# Designing a minibinder for a Sandaracinus amylolyticus protein

The target is the bacterial spore germination immunoglobulin-like domain-containing protein from Sandaracinus amylolyticus.

Target sequence: MRGRTLLIAITCALTAAACGTTPTEMHAEGTQRVPAAKAEIDVEMEGTHRDVDVQVSDLPEPQSLGEDFSRYGVWMIPSGGAPQFVGFLRYQSDIEYGELETRAPLDPVEIVVTAERGEIGTEPSDVVVLRRRID

Starting binder sequence: QSSLDNLTSRERRVLALMVKRINKLKSPSDFSFSDFEFGRKHQRAADKFLHLSPEELIALNERQLAKEAAAQ

Backbone model:
């Protein structure tokens, strides 16, 4: 009967956490290959993982970086680990904008955006658009 | 009033993208909020602007650019 006090405390904590859980906004600039590109990477803690929203603006068409490029890929590279492909940006060429909502582990990773040929291999291409570590 | 005086960073970015789309259209009347393939958080931010015409969106974006230029 009197054990319900913990539920009230949990509810209050969730309310306070909601007020303090604004996503962390991180920024990245384009590499020399893509100097105009700008990224905002929003990271939100979700208990066992992080929700990551990769947003890249002023992003030229992939073909401008090489005739064989058709899409932008997003990779996560853990420290000392192999790159893991997490998806393609949903790219809208008329507004030069690409976005991907994905998940990341709680461990530090580097997010790398690359121009990619039609088939995804096991490694990112050498045409890096931007990179940003999320700790 | 409106909370349009203080936009979050996401709202500001969504506004800029909407105006970019409007400026690419042959006619502003061709603009549709449903043409964007935004993620859920961007779509929720876009909801703030649903009551605005394309012309009002452009004007709002111009006010934001002016604020940013003044802030250096």
């Amino acid at each position: 009967m009197r054990g319900r006090t913990l539920l009230i405390a949990i509810t209050c904590a969730l309310t306070a956490a909601a007020c303090g859980t604004t996503p962390t906004e991180m920024h990245a600039e384009g590499t020399q290959r893509v100097p105009a590109a700008k990224a905002e990477i929003d990271v939100e803690m979700e208990g066992t993982h992080r929700d990551v929203d990769v947003q890249v603006s002023d992003l030229p068409e992939p073909q401008s970086l090489g005739e064989d490029f058709s899409r932008y890929g997003v990779w996560m590279i853990p420290s000392g680990g192999a790159p893991q492909f997490v998806g393609f940006l949903r790219y809208q060429s008329d507004i030069e904008y690409g976005e991907l909502e994905t998940r990341a582990p709680l461990d530090p990773v580097e997010i790398v955006v690359t121009a990619e040929r039609g088939e995804i291999g096991t490694e990112p291409s050498d045409v890096v658009v931007l990179r940003r570590r999320i700790d | 009033q409106s909370s349009l005086d203080n936009l979050t960073s996401r709202e500001r970015r969504v506004l800029a993208l909407m105006v970019k789309r409007i400026n690419k259209l042959k006619s502003p009347s061709d603009f549709s909020f449903s043409d964007f393939e935004f993620g859920r958080k961007h779509q929720r931010a876009a909801d703030k602007f649903l009551h605005l015409s394309p012309e009002e969106l452009i004007a709002l974006n111009e006010r934001q650019l002016a604020k940013e230029a003044a802030a250096q």

Every structure and every verdict on binding here comes from computation rather than measurement.

## The first helix and the loop

Does changing binder Leu17 to Val and Phe36 to Tyr hold the target more firmly? Leu17, in the first helix, rests against target Ile95 and Tyr97, and loop residue Phe36 against Ile95. No, the predicted hold is far weaker. No reliable complex emerges, and either mutation could be responsible.

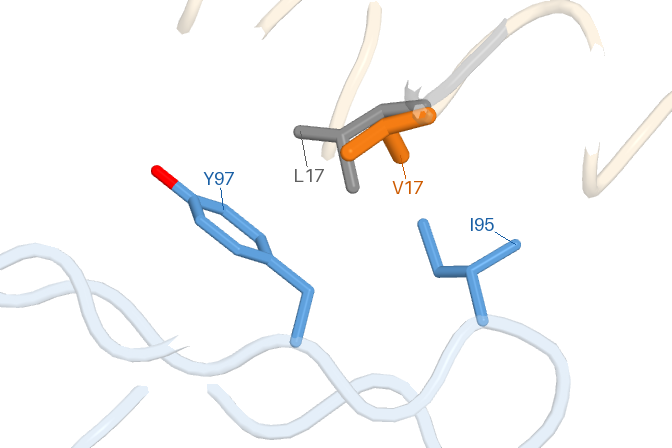
Leu17 to Val overlaid on the earlier pose, with the old side chain gray, the new one orange, and target Ile95 and Tyr97 blue. Throughout, dashed lines are the polar contacts of just the one model drawn; a bond that most other predictions lack is treated as absent in the text.

How do Gly39 to His and His42 to Val affect complex formation? The binder's Gly39 makes a backbone hydrogen bond to target Glu99, while His42, in the second helix, hydrogen-bonds to target Gln55 and Tyr97. Formation is predicted to be disfavoured. His39 adds a bond to target Arg90, but Val42 cannot replace histidine's bonds, and binder Arg40 loses its backbone bond to target Glu101. The losses may outweigh the gains.

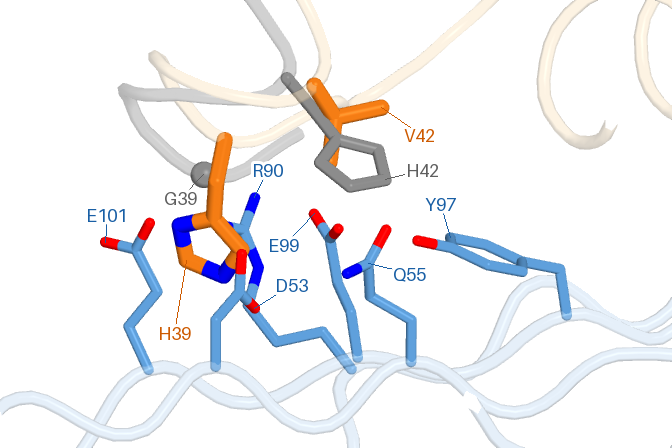
Gly39 to His and His42 to Val, with target Gln55, Arg90, Tyr97, Glu99 and Glu101.

Is Leu17 to Val alone an upgrade, where the binder meets target Ile95 and Tyr97? No, it is a large predicted downgrade, again without a dependable pose. Valine is shorter and less suited to helices, so it may fail to cover this hydrophobic patch.

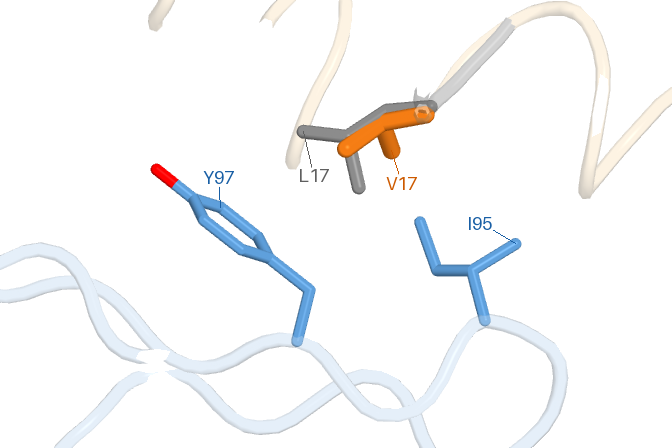
Leu17 to Val overlaid on the earlier pose, beside target Ile95 and Tyr97.

Does Glu37 to Asn, at a binder loop position that only grazes target Arg90 and Gln92, give a firmer hold? Yes, predicted binding is firmer, and the mutation is carried forward. Asn37 gains a backbone hydrogen bond to Arg90, and binder Phe36 gains one to Gln92. The shorter, neutral residue may help the loop settle against this target strand.

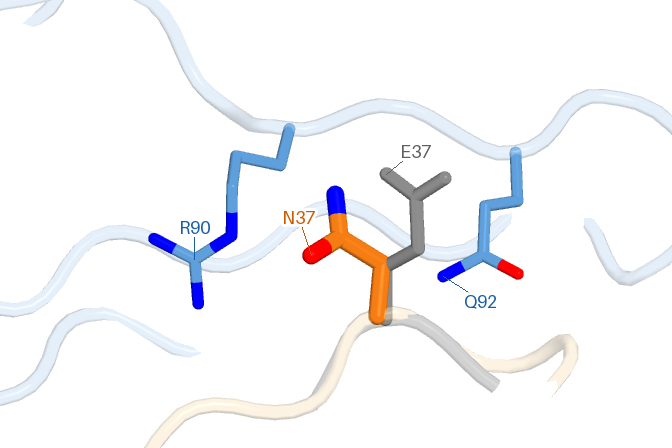
Glu37 to Asn, with target Arg90 and Gln92.

## The acidic contacts and their surroundings

What do Arg10 to Met and Lys20 to Tyr do to complex formation? In the binder's first helix, Arg10 forms salt bridges with target Asp42 and Asp53, while Lys20 pairs with target Asp58 and lies against Ile95. Formation is predicted to be strongly disfavoured. The mutant cannot be placed reliably, plausibly because it loses positive charges facing an acidic surface.

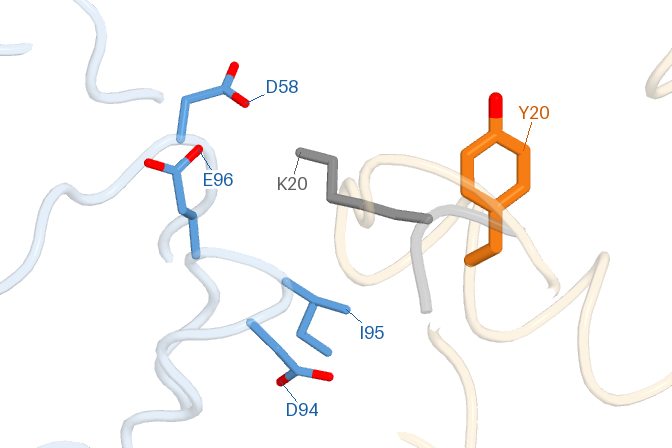
Lys20 to Tyr overlaid on the earlier pose, near target Asp58, Asp94, Ile95 and Glu96.

Are Ser29 to Lys in the binder's loop and Ala46 to Leu in its second helix an upgrade? Neither original residue touches the target steadily. Yes, the pair is a predicted upgrade, and both are kept. The new residues also lack steady contacts. Elsewhere, binder Ser9 gains a hydrogen bond to target Glu40 and binder Arg13 settles against target Gln55 and Tyr97, while the loop's recent backbone bonds and binder Arg21's packing disappear. The effect seems indirect and cannot be assigned to either mutation.

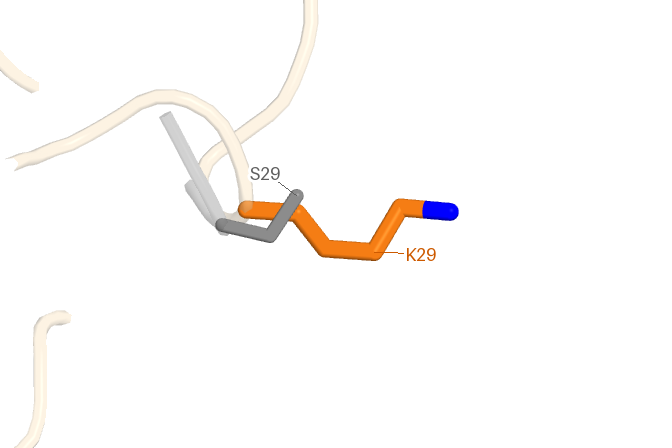
Ser29 to Lys, with no target residue near enough to draw.

Do Lys20 to Gln and Phe38 to Asn give a firmer hold than the best design so far? Binder Lys20 meets target Asp58 and Ile95, and binder Phe38 leans on target Tyr97. No, the predicted hold is much weaker. Gln20 touches Ile95 and bonds to its backbone, but the salt bridge and Phe38's packing vanish, and the binder shifts. Both losses may contribute.

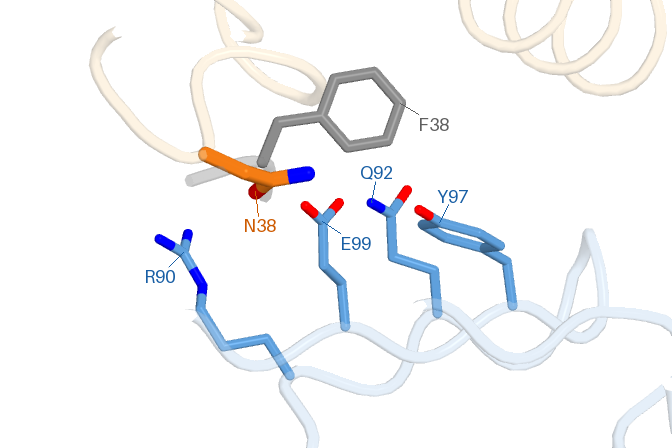
Phe38 to Asn, with target Arg90, Gln92, Tyr97 and Glu99.

How does Asn23 to Arg, at a binder first-helix position without steady target contact, affect complex formation? Formation is predicted to be essentially unaffected, so Asn23 stays. Arginine finds no lasting partner either, suggesting that extra positive charge is not useful everywhere.

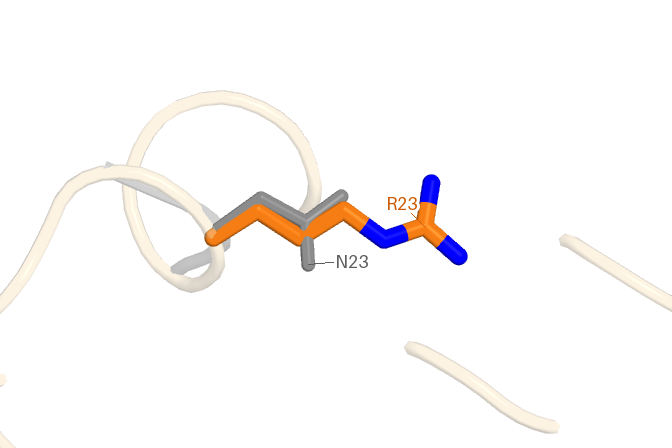
Asn23 to Arg, with no target residue close enough to show.

Is Arg10 to Met alone an upgrade, where the binder pairs with target Asp42 and Asp53? No, it is a predicted downgrade. Methionine only brushes those aspartates. It is long but uncharged, so the missing salt bridges probably explain the decline.

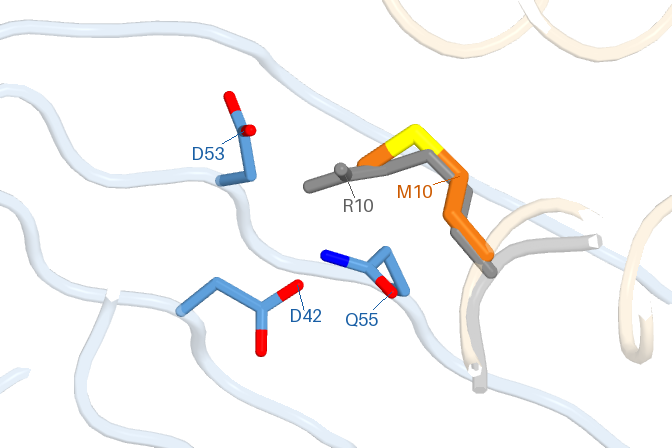
Arg10 to Met, with target Asp42, Asp53 and Gln55.

Would Arg10 to Lys, facing the same target aspartates, hold more firmly? No, the modelled hold is weaker. Lysine keeps the salt bridges, but binder Ser9 loses its bond to target Glu40. Charge alone seems insufficient, and arginine's broad, flat tip may position the helix better.

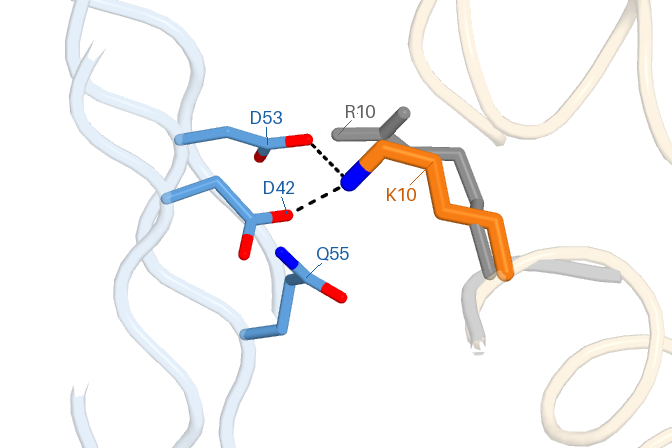
Arg10 to Lys, with target Asp42, Asp53 and Gln55.

What happens to complex formation with Lys20 to Leu, where the binder touches target Asp58 and Ile95? Formation is predicted to be strongly disfavoured, with no trustworthy pose. Leucine offers hydrophobic surface but cannot form a salt bridge, which suggests that lysine's charged tip matters here.

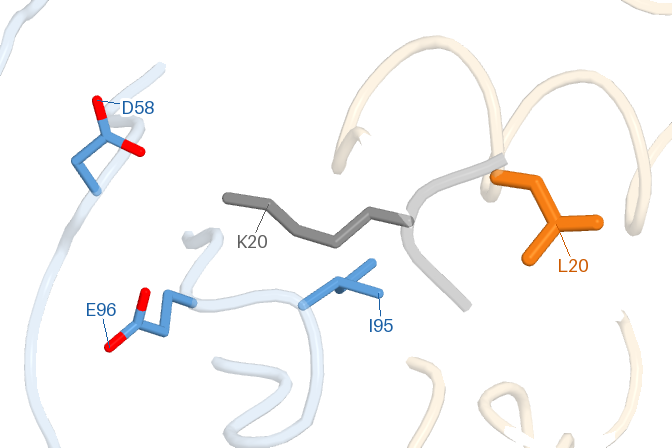
Lys20 to Leu overlaid on the earlier pose, near target Asp58, Ile95 and Glu96.

## The loop and the adjoining helix ends

Is Phe36 to Asn an upgrade, where the binder's loop rests on target Ile95? No, it is a computed downgrade. Asn36 leaves Ile95 and only skims target Gln92, while neighbouring contacts rearrange. A small polar amide probably covers isoleucine less well than an aromatic ring does.

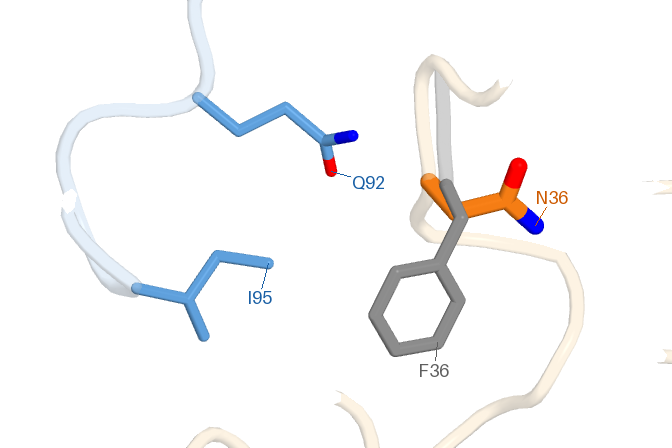
Phe36 to Asn, with target Gln92 and Ile95.

Does Gly39 to His alone tighten the hold, where the binder has a backbone bond to target Glu99? No, predicted binding is far weaker, and no reliable arrangement is found. Glycine's flexibility may suit this loop. Histidine was accommodated alongside Val42 in an earlier mutant, however, so its cost seems to depend on the surrounding sequence.

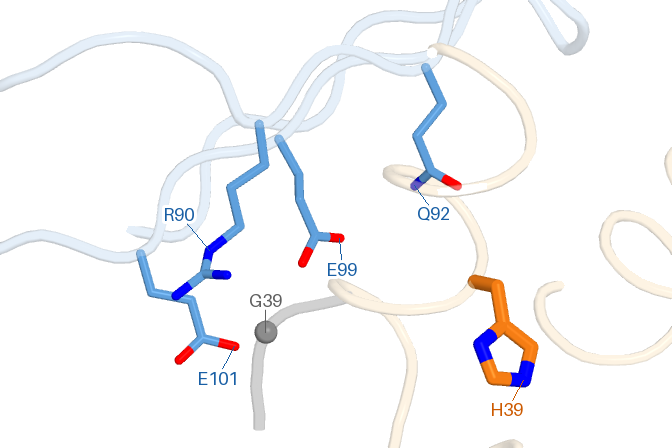
Gly39 to His overlaid on the earlier pose, near target Arg90, Gln92, Glu99 and Glu101.

How does reverting Asn37 to Glu affect complex formation? In the best design so far, binder Asn37 nestles against target Arg90 and Gln92 and hydrogen-bonds with them. Formation is predicted to be strongly disfavoured. No convincing pose remains, which supports a preference for asparagine. The starting design did dock with glutamate, and the contacts do not explain that difference.

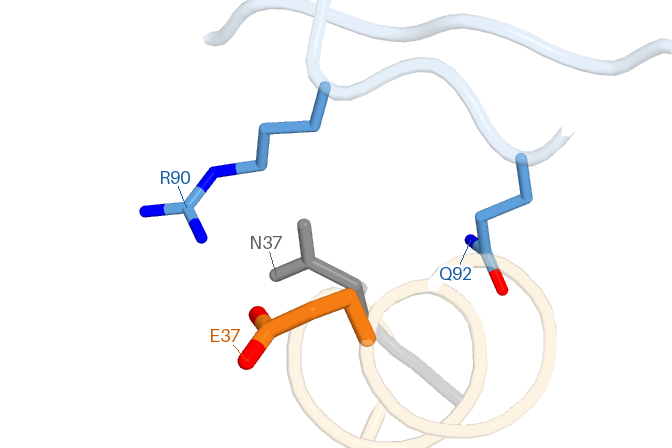
Asn37 to Glu overlaid on the earlier pose, beside target Arg90 and Gln92.

Is His42 to Ser an upgrade? Binder His42 now hydrogen-bonds to target Gln55, Tyr97 and Glu99. Yes, it is a predicted upgrade, and it is carried forward. Serine keeps only the bond to Glu99, so the contacts alone do not explain the gain. A small polar residue may fit more easily while offering a hydrogen bond that valine's side chain cannot.

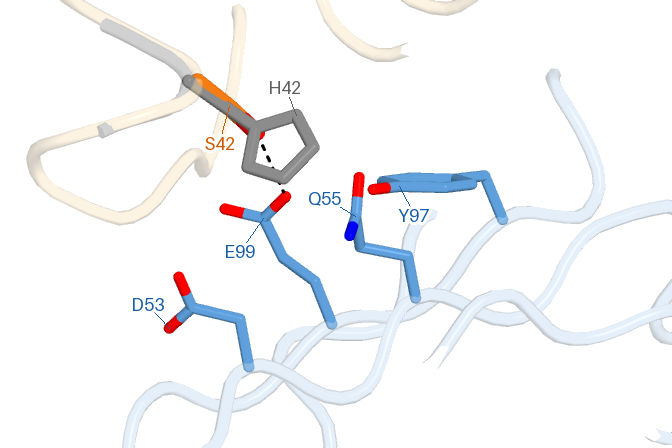
His42 to Ser, with target Asp53, Gln55, Tyr97 and Glu99.

Does Phe38 to Met, where the binder's loop presses on target Tyr97, leave the target more firmly bound? No, it is predicted to be less firmly bound. Methionine makes only glancing contact with Tyr97 and its neighbours. A flexible chain seems a poor substitute for packing between aromatic rings.

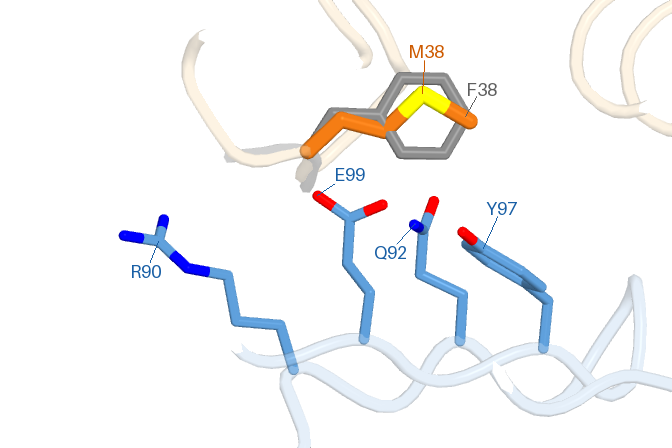
Phe38 to Met, with target Arg90, Gln92, Tyr97 and Glu99.

What does Lys24 to Asn do to complex formation? This binder lysine, in the first helix, scarcely reaches target Asp94. Formation is predicted to be about the same, so Lys24 stays. Asn24 hydrogen-bonds to the backbone of Asp94, but that may merely replace a bond with water.

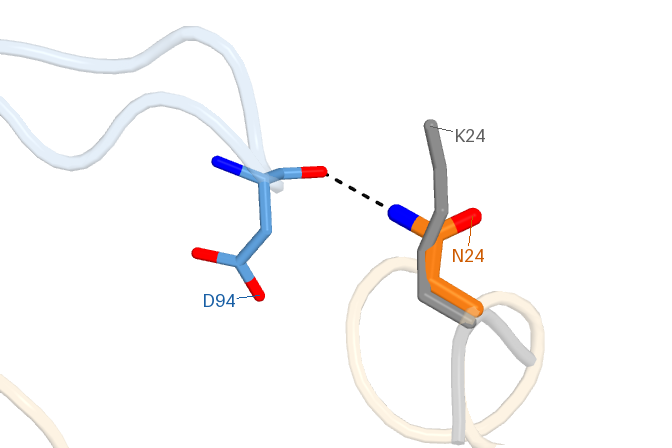
Lys24 to Asn, with target Asp94.

## The whole interface

The best design overall carries Ser29 to Lys, Glu37 to Asn, His42 to Ser and Ala46 to Leu. It is predicted to bind far better than the starting design, with a confidently modelled interface.

Final binder sequence: QSSLDNLTSRERRVLALMVKRINKLKSPKDFSFSDFNFGRKSQRALDKFLHLSPEELIALNERQLAKEAAAQ

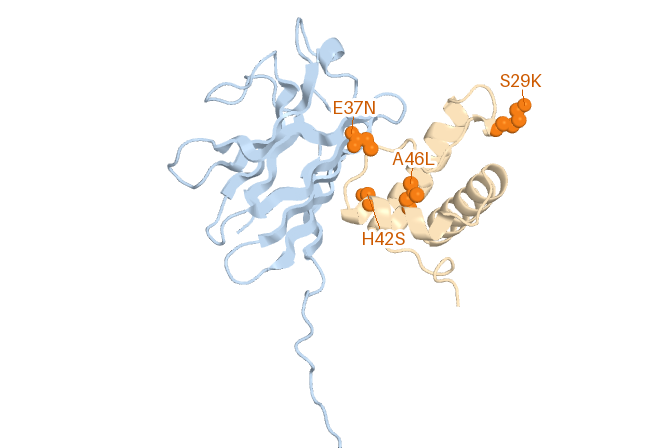
The final complex, with the target pale blue, the binder pale orange and side chains that differ from the start as orange spheres.

The predictions favour a first helix with positive side chains placed against the target's acidic ones: binder Arg10 at target Asp42 and Asp53, Arg13 at Glu40, Lys20 at Asp58 and Glu96, and Arg21 at Asp94. They also favour hydrophobic cover for target Ile95 and Tyr97, supplied by binder Leu17, Phe36 and Phe38.

Along the binder's loop and second helix, they favour Asn37 beside target Arg90 and Gln92, and Gly39 and a small polar Ser42 at target Glu99. Binder Arg40 and Lys41 add backbone bonds to target Glu101, and Lys41 pairs with target Glu44. The roles of binder Arg13, Arg21, Arg40 and Lys41 rest on modelled contacts alone, since none is mutated.

In the binder, the predictions argue against removing the charge at positions 10 or 20, substituting even lysine for Arg10, shortening Leu17, giving up the aromatic rings at 36 or 38, restoring glutamate at 37, or putting bulky histidine at 39.